Designing a nanobody against a bacterial response regulator

The target is a response regulator transcription factor from Lactobacillaceae. The binding site lies near its N terminus, where beta strands and their adjoining loops run between helices, mixing acidic side chains with hydrophobic patches.

Target sequence: MKKVFQIMIVDDHPLIIDGLVHMFDTEADFEVVYTAEKSQDGLDFLAKNASIDLIIFDFRIPDMNGYDFAVQLGNLNYNGQAVLLTMVDDSSLLKKMNNIGISNIIFKSESMDKILSDIKEITYHNEAQFRSSISHNDNQFLTETEKIILTRISQGHHISLIALEMNMSSRSVKYRLTGIYSKLGALNRSQAIALAIKKQIIKL

Starting nanobody: QVQLQESGGGLVQPGGSLRLSCAASGTTFRENAMGWYRQAPGKERELVASIYPDGRLRYAESVEGRFTISRDNVKNTLYLQMNSLKPEDTAMYYCRDRLTQSWGQGTQVTVSS

Predicted complex (target, then binder):
């Protein structure tokens, strides 16, 4: 029997929720099983139902913002995928969320087709982004997608070409590179490649 | 373990009405997203209508205005009221509990002149 990925959506904008639900209505691999306009309602549901594969959440929710929500996901030992869907394109926000284990960020300004494509990419990687601890979300284990990206970077490919080849946005590739550098403890591209080769994560 | 049992299908003339029922046994019925799906011969199963715990309702465009999904959380029963039935509504209708990924056995609806 083919697995159907269970999705929870947390966003205080009913029209965003309606759009996302509509987007998944025709997708056989995905099913929305819960929607919430308050972060606490999402957390309460999750505490009772540990089998949620994907959580899509907004940053600006009045009762509990997305940062605090993500911290609470860690406190609940949530081991599925969590995706921040945000209007904000702020590098300090991206770093802050990544530091607590949210590496999957999608911008609301993208088309629904692109949002769906990005969600499929995230889901099919089968990576748990959260740990039981907030203190360290640094995971030096690269996913297969991250290994491919870093390998293509080591071969001299431009980010736009990598994005095209991997059917993702250039923004998504850049964001994943930020996560790769963090996982390796690298300051730049050259150091990331060197560390990955030293650790036998990629080959030249 | 959730078990779902559909009833209320049958043969009806075009323009007629049927009410499908899905009796659920198990836990958390009121907290689960539920749906009605249908499958015509040789076609893929498609969503007809869904109901979410927050009261949000969704309908396939082809049935909107003619079908109404509802539930009784006391009886743990999901309903589909089908009005103004058309021959293209002929299918096996299935109840689904999305959280538990459970399916009923289905009930046949046939709309024939």

All structures and binding outcomes here are computed, not measured. Numbering runs sequentially along each chain, without an antibody numbering scheme, and every change is in the binder.

1. Q: In the starting CDR2, Y52 rests against target V21, V32 and T35, while R58 touches target V21, hydrogen-bonds to H22 and pairs with D25. Is Y52M+R58H a good idea or a bad idea for binding?

A: Good idea; predicted affinity rises. M52 keeps target V32 and T35, and H58 keeps V21. Binder R98 now forms a salt bridge with target D25, perhaps because the shorter, mostly neutral histidine frees that acid. Both changes carry forward.

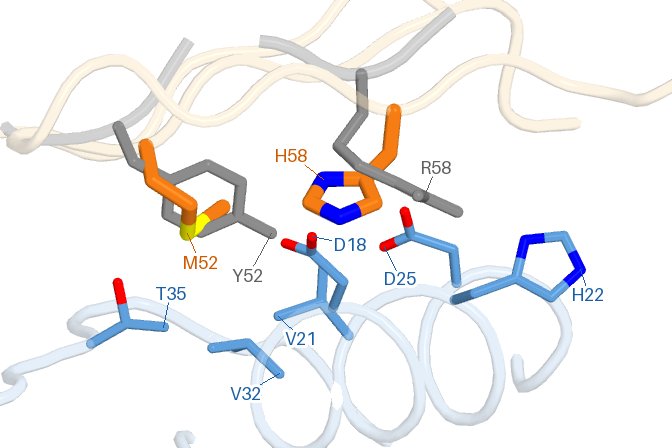
R58H and Y52M near target V21, D25 and T35, with old side chains gray, new ones orange and target residues blue. Each close-up shows one of several predicted models, with close polar atoms joined by dashes; the text follows the consensus of the predictions, so the two can differ.

2. Q: Binder H58 touches target V21. In CDR3, R98 bridges target D25 and E31 and hydrogen-bonds to the V32 backbone, while Q101 only grazes target V4 and Q6. Does H58Y+R98K+Q101R give a better, worse or equivalent binder?

A: A worse one, as predicted. Y58 gains target D18 and R101 gains D53, but K98 loses both salt bridges and the V32 bond. Binder R56 also loses its D18 salt bridge, and M52 leaves T35. Lysine probably cannot replace arginine's broad, multi-donor tip. The changes are dropped.

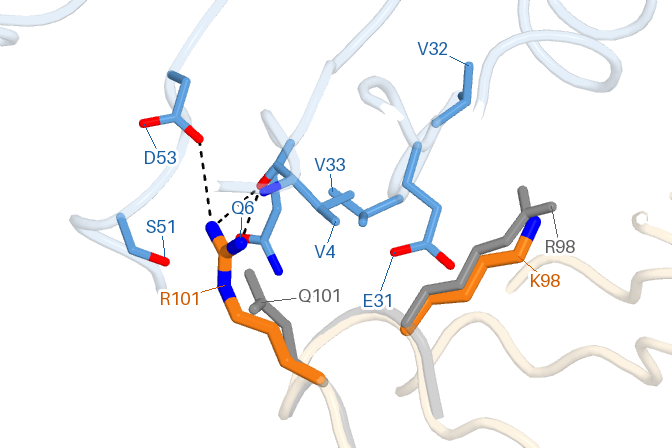
R98K and Q101R near target Q6, E31, V32 and D53.

3. Q: Binder P53 leans on target Y34, L57 has no lasting target contact, and Q101 skims target V4 and Q6. Is P53A+L57T+Q101R harmful or helpful?

A: Helpful, the prediction suggests. R101 hydrogen-bonds to the target's V4 backbone, lies against Q6 and forms a salt bridge with D53. Neither A53 nor T57 holds a steady contact, and M52 loses target V32. The new charge pair is the likeliest benefit, though it is not tested alone. With all three changes, this becomes the best design so far.

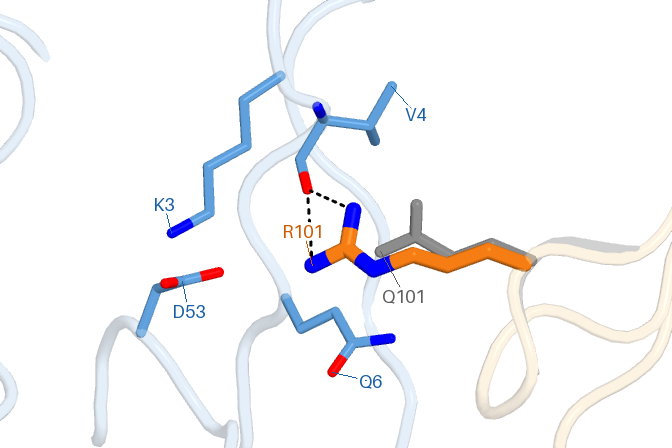
Q101R near target V4, Q6 and D53.

4. Q: Binder M52 now touches target T35, H58 touches V21 and H22, and R101 holds V4, Q6 and D53. Will the target be bound less tightly after M52Y+H58R+R101Q?

A: Yes, less tightly in the model. Y52 and R58 recover their original contacts, but Q101 keeps only the V4 bond. As R58 reclaims target D25, binder S50 and R98 lose their bonds to it, suggesting competition for one acid. The design from mutant 3 stays.

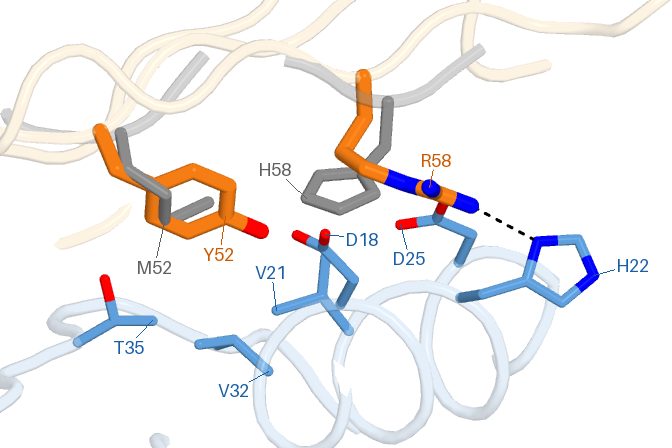
H58R and M52Y near target V21, H22, D25 and T35.

5. Q: Binder T57 makes no steady contact, H58 sits against target V21 and H22, and R101 pairs with target D53. After T57L+H58Y+R101Q, is binding more or less avid?

A: Much less avid, by prediction, with no reliable bound arrangement. Glutamine cannot supply the charge for target D53, and tyrosine may fit position 58 less well.

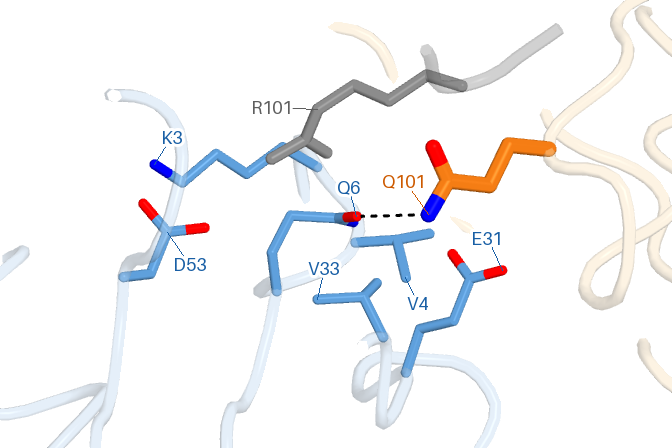
R101Q near target V4, Q6 and D53.

6. Q: Binder D54 brushes target T35, H58 meets V21 and H22, and R101 reaches D53. Is D54K+H58R+R101Q a good idea or a bad one?

A: Bad idea; predicted binding drops sharply. K54 finds target D41 and R58 finds D25, but the D53 pair disappears, as do binder S50's bond to D25 and M52's contact with T35. New salt bridges apparently need not repay the contacts they replace.

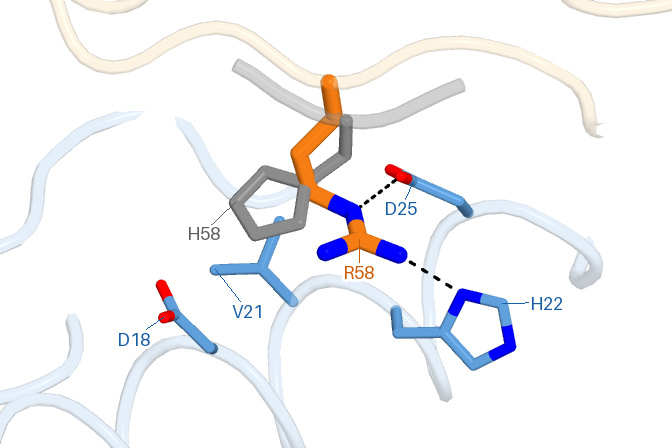
H58R near target V21, H22 and D25.

7. Q: Binder H58 lies on target V21 and H22, R98 links D25 and E31, and R101 binds D53. Is H58R+R98K+R101Q better, worse or equivalent?

A: Far worse in the calculation, which finds no convincing complex. Mutant 2 still docks with K98 while carrying R101, so replacing both arginines may leave CDR3 too little grip.

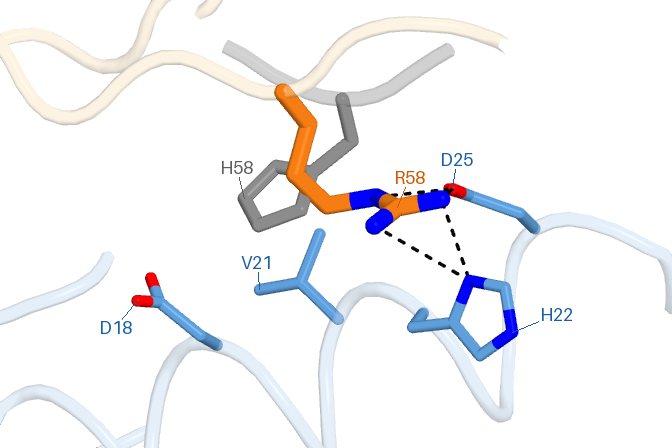
H58R beside target D18, V21, H22 and D25.

8. Q: Binder M52 contacts target T35, A53 has no steady partner, and H58 contacts target V21 and H22. Is M52F+A53P+H58R harmful or helpful?

A: Harmful, as modelled. F52 adds target V21 and V32, P53 regains Y34, and R58 takes D25, which binder S50 and R98 again lose. R101 is retained here, so the cost seems to originate in CDR2, despite the extra packing.

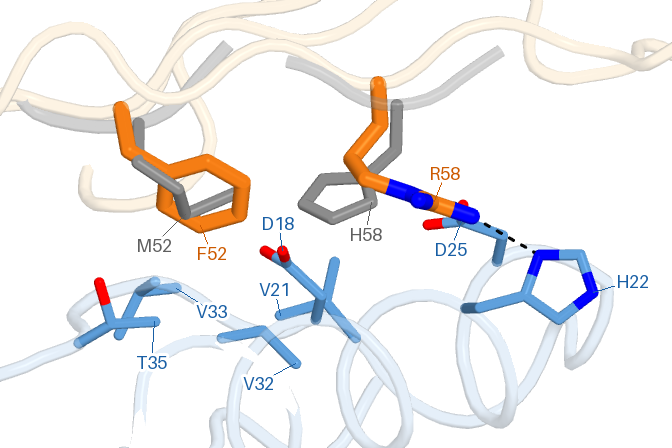
H58R and M52F near target V21, D25, V32 and T35.

9. Q: Binder R96 and R98 both pair with target E31, and H58 touches target V21 and H22. Will the target be bound less tightly after H58N+R96D+R98K?

A: Yes, far less tightly by prediction, and the binder's placement becomes uncertain. Aspartate at 96 would face a like charge on target E31, with only a lysine at 98 to offset it.

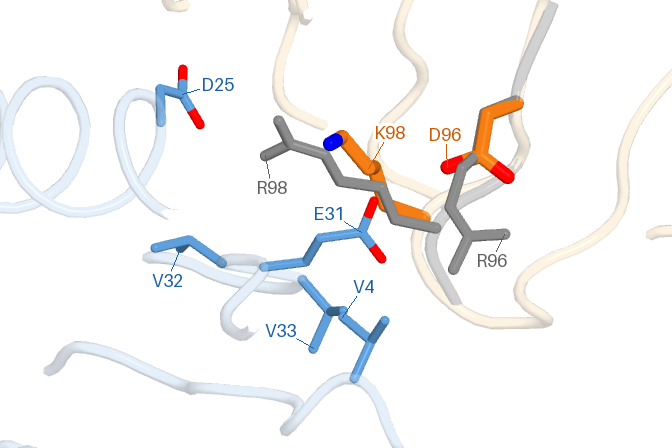
R98K and R96D overlaid on the earlier design's pose, near target D25 and E31.

10. Q: Binder M52 rests on target T35, H58 on V21 and H22, and R101 on Q6 beside its D53 partner. After M52Y+H58Y+R101Q, is binding more or less avid?

A: Far less avid, the model suggests, with no dependable docking. This differs from mutant 4 only at position 58, so in this setting tyrosine fares worse there than arginine.

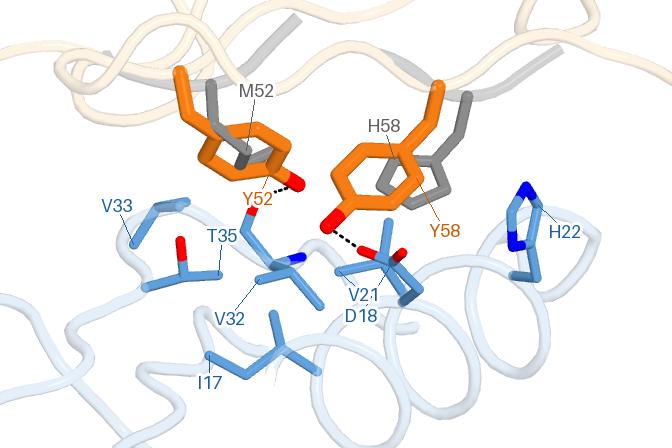
H58Y and M52Y near target V21, H22 and T35.

11. Q: Binder H58 touches target V21 and H22, while R98 and R101 engage target D25, E31 and D53. Is H58N+R98A+R101H a good idea or a bad one?

A: Bad idea; computed binding falls steeply and no clear complex emerges. Alanine has no charge and histidine usually has little, probably leaving these acids short of partners.

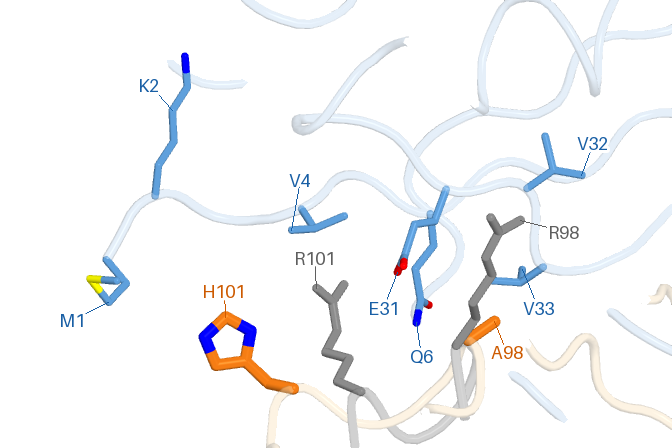
R98A and R101H overlaid on the earlier design's pose, near target V4, Q6 and E31.

12. Q: Binder R96 pairs with target E31, and R101 with target D53. Is R96P+R101S better, worse or equivalent?

A: Much worse, as predicted, without a trustworthy binding position. Two positive charges go, and proline may also distort the base of CDR3.

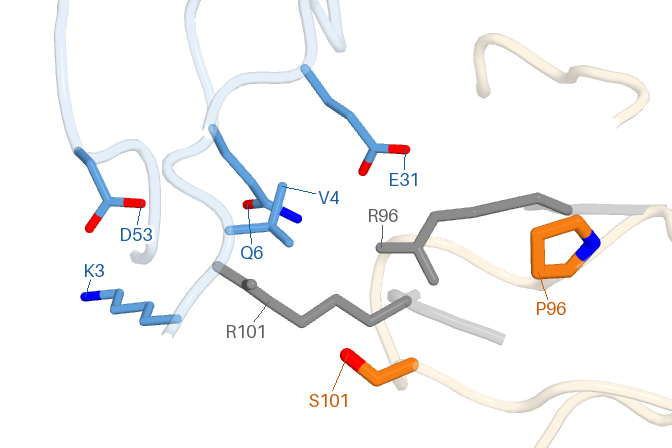
R101S and R96P overlaid on the earlier design's pose, near target E31 and D53.

13. Q: In CDR1, binder A33 nestles against target V33. Binder Y59 has no steady contact, and R101 holds target V4, Q6 and D53. Is A33V+Y59H+R101K harmful or helpful?

A: Very harmful in the model, which cannot place the binder with confidence. Lysine preserves the charge, so crowding at binder position 33 or the loss of arginine's shape may matter. The contacts cannot settle which.

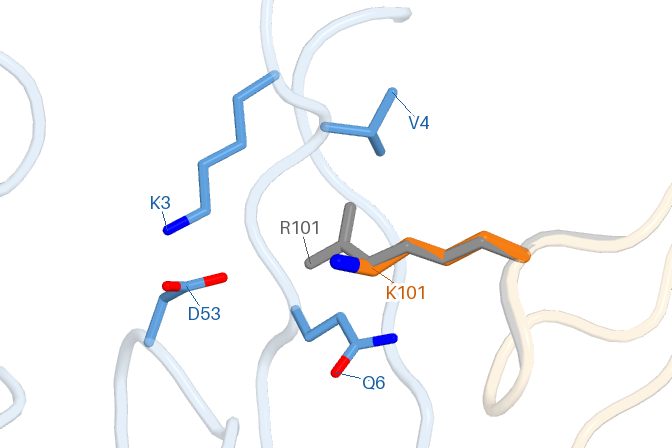
R101K overlaid on the earlier design's pose, near target V4, Q6 and D53.

14. Q: Binder Y59 lacks a regular target partner, R98 binds target D25 and E31, and R101 binds D53. Will the target be bound less tightly after Y59D+R98H+R101S?

A: Yes, much less tightly in the prediction, with no settled arrangement. Removing two arginines and adding an acid probably suits this acidic surface poorly.

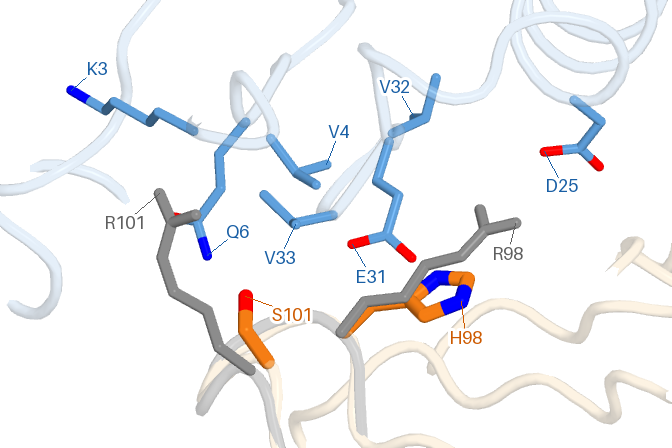
R98H and R101S overlaid on the earlier design's pose, near target Q6, D25 and E31.

15. Q: Binder L99 lies against target V33, F45 and N49, H58 against V21 and H22, and R101 pairs with D53. After H58Y+L99G+R101Q, is binding more or less avid?

A: Far less avid, as computed, and the docking is unreliable. Glycine would leave the hydrophobic patch uncovered, but mutants 5 and 10 share the other two changes and also fare badly, so its role is unclear.

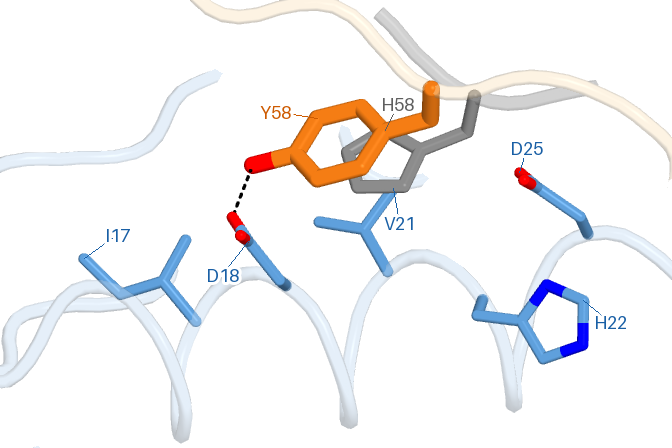
H58Y near target D18, V21 and H22.

16. Q: Binder E31 pairs with target K48, and L99 covers nearby target V33, F45 and N49. Is E31A+L99S a good idea or a bad one?

A: Bad idea; predicted binding falls a long way and no credible complex forms. The arginines are all intact, suggesting that this charge pair, the leucine's packing or both also matter.

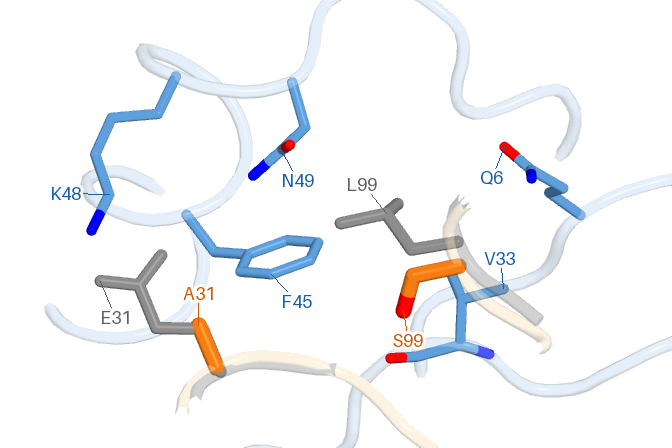
L99S and E31A overlaid on the earlier design's pose, near target V33, F45 and K48.

17. Q: Binder R98 bridges target D25 and E31, and R101 bridges to target D53. Is R98S+R101E better, worse or equivalent?

A: Far worse by prediction, with the binding position unresolved. Serine is probably too short to replace R98, and glutamate would be expected to repel target D53.

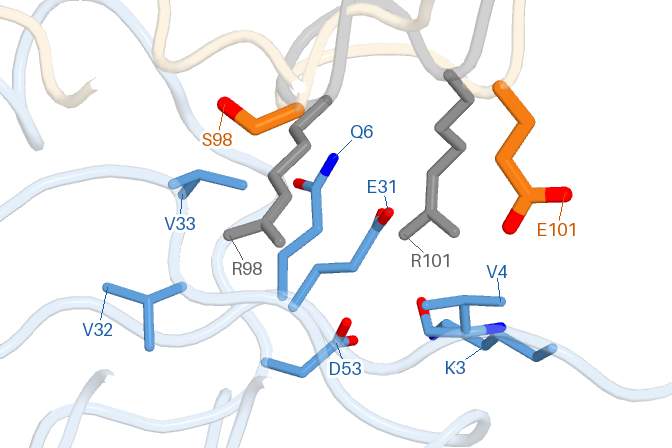
R98S and R101E overlaid on the earlier design's pose, near target E31 and D53.

18. Q: Binder R56 lies along target I17 and pairs with D18 and E37. H58 touches target V21 and H22, and Y59 has no steady contact. Is R56E+H58F+Y59E harmful or helpful?

A: Strongly harmful in the model, with no well-defined complex. Glutamate at 56 would put a negative charge between two target acids, a plausible cause.

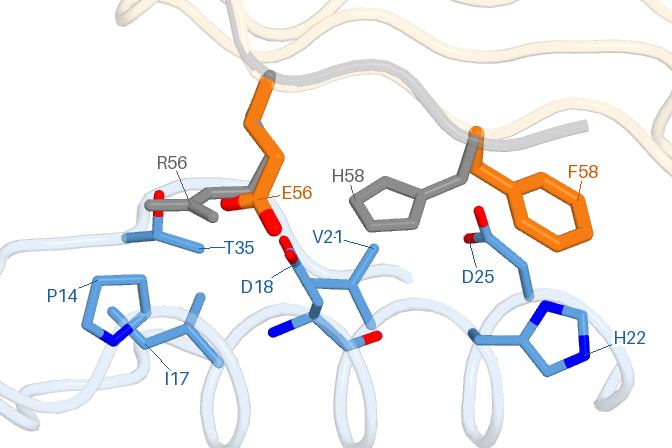
H58F and R56E overlaid on the earlier design's pose, near target D18, V21 and H22.

The best design overall is mutant 3, which carries Y52M+P53A+L57T+R58H+Q101R relative to the start. It is predicted to bind far better than the starting nanobody, and its modelled interface is moderately confident.

Final sequence: QVQLQESGGGLVQPGGSLRLSCAASGTTFRENAMGWYRQAPGKERELVASIMADGRTHYAESVEGRFTISRDNVKNTLYLQMNSLKPEDTAMYYCRDRLTRSWGQGTQVTVSS

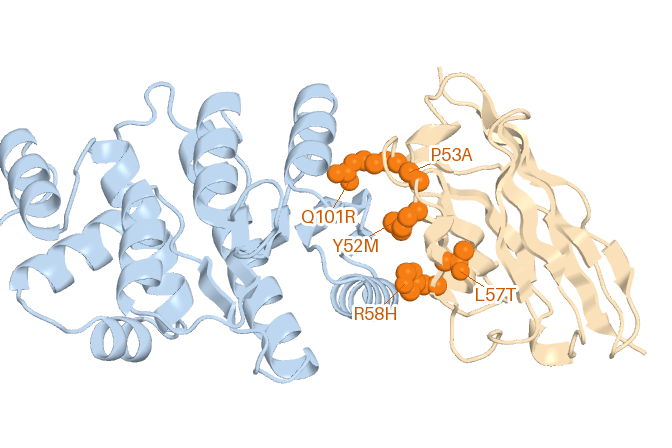
The final complex, with the target pale blue, the binder pale orange and side chains that differ from the start as orange spheres.

What does this target want from a binder? The predictions favor arginines facing its acids: binder R56 at target D18 and E37, R96 at E31, R98 at D25 and E31, and R101 at D53. They also favor keeping hydrophobic L99 against target V33 and F45, small A33 against target V33, and acidic binder E31 opposite target K48. In CDR2 they prefer flexible methionine at 52 and compact histidine at 58, leaving target D25 to binder S50 and R98.

The predictions argue against putting acids opposite the target's acids, trading the arginines for lysine or shorter residues, and placing arginine or larger aromatic rings at 58. Because every mutant combines changes, these preferences for individual positions remain inferences.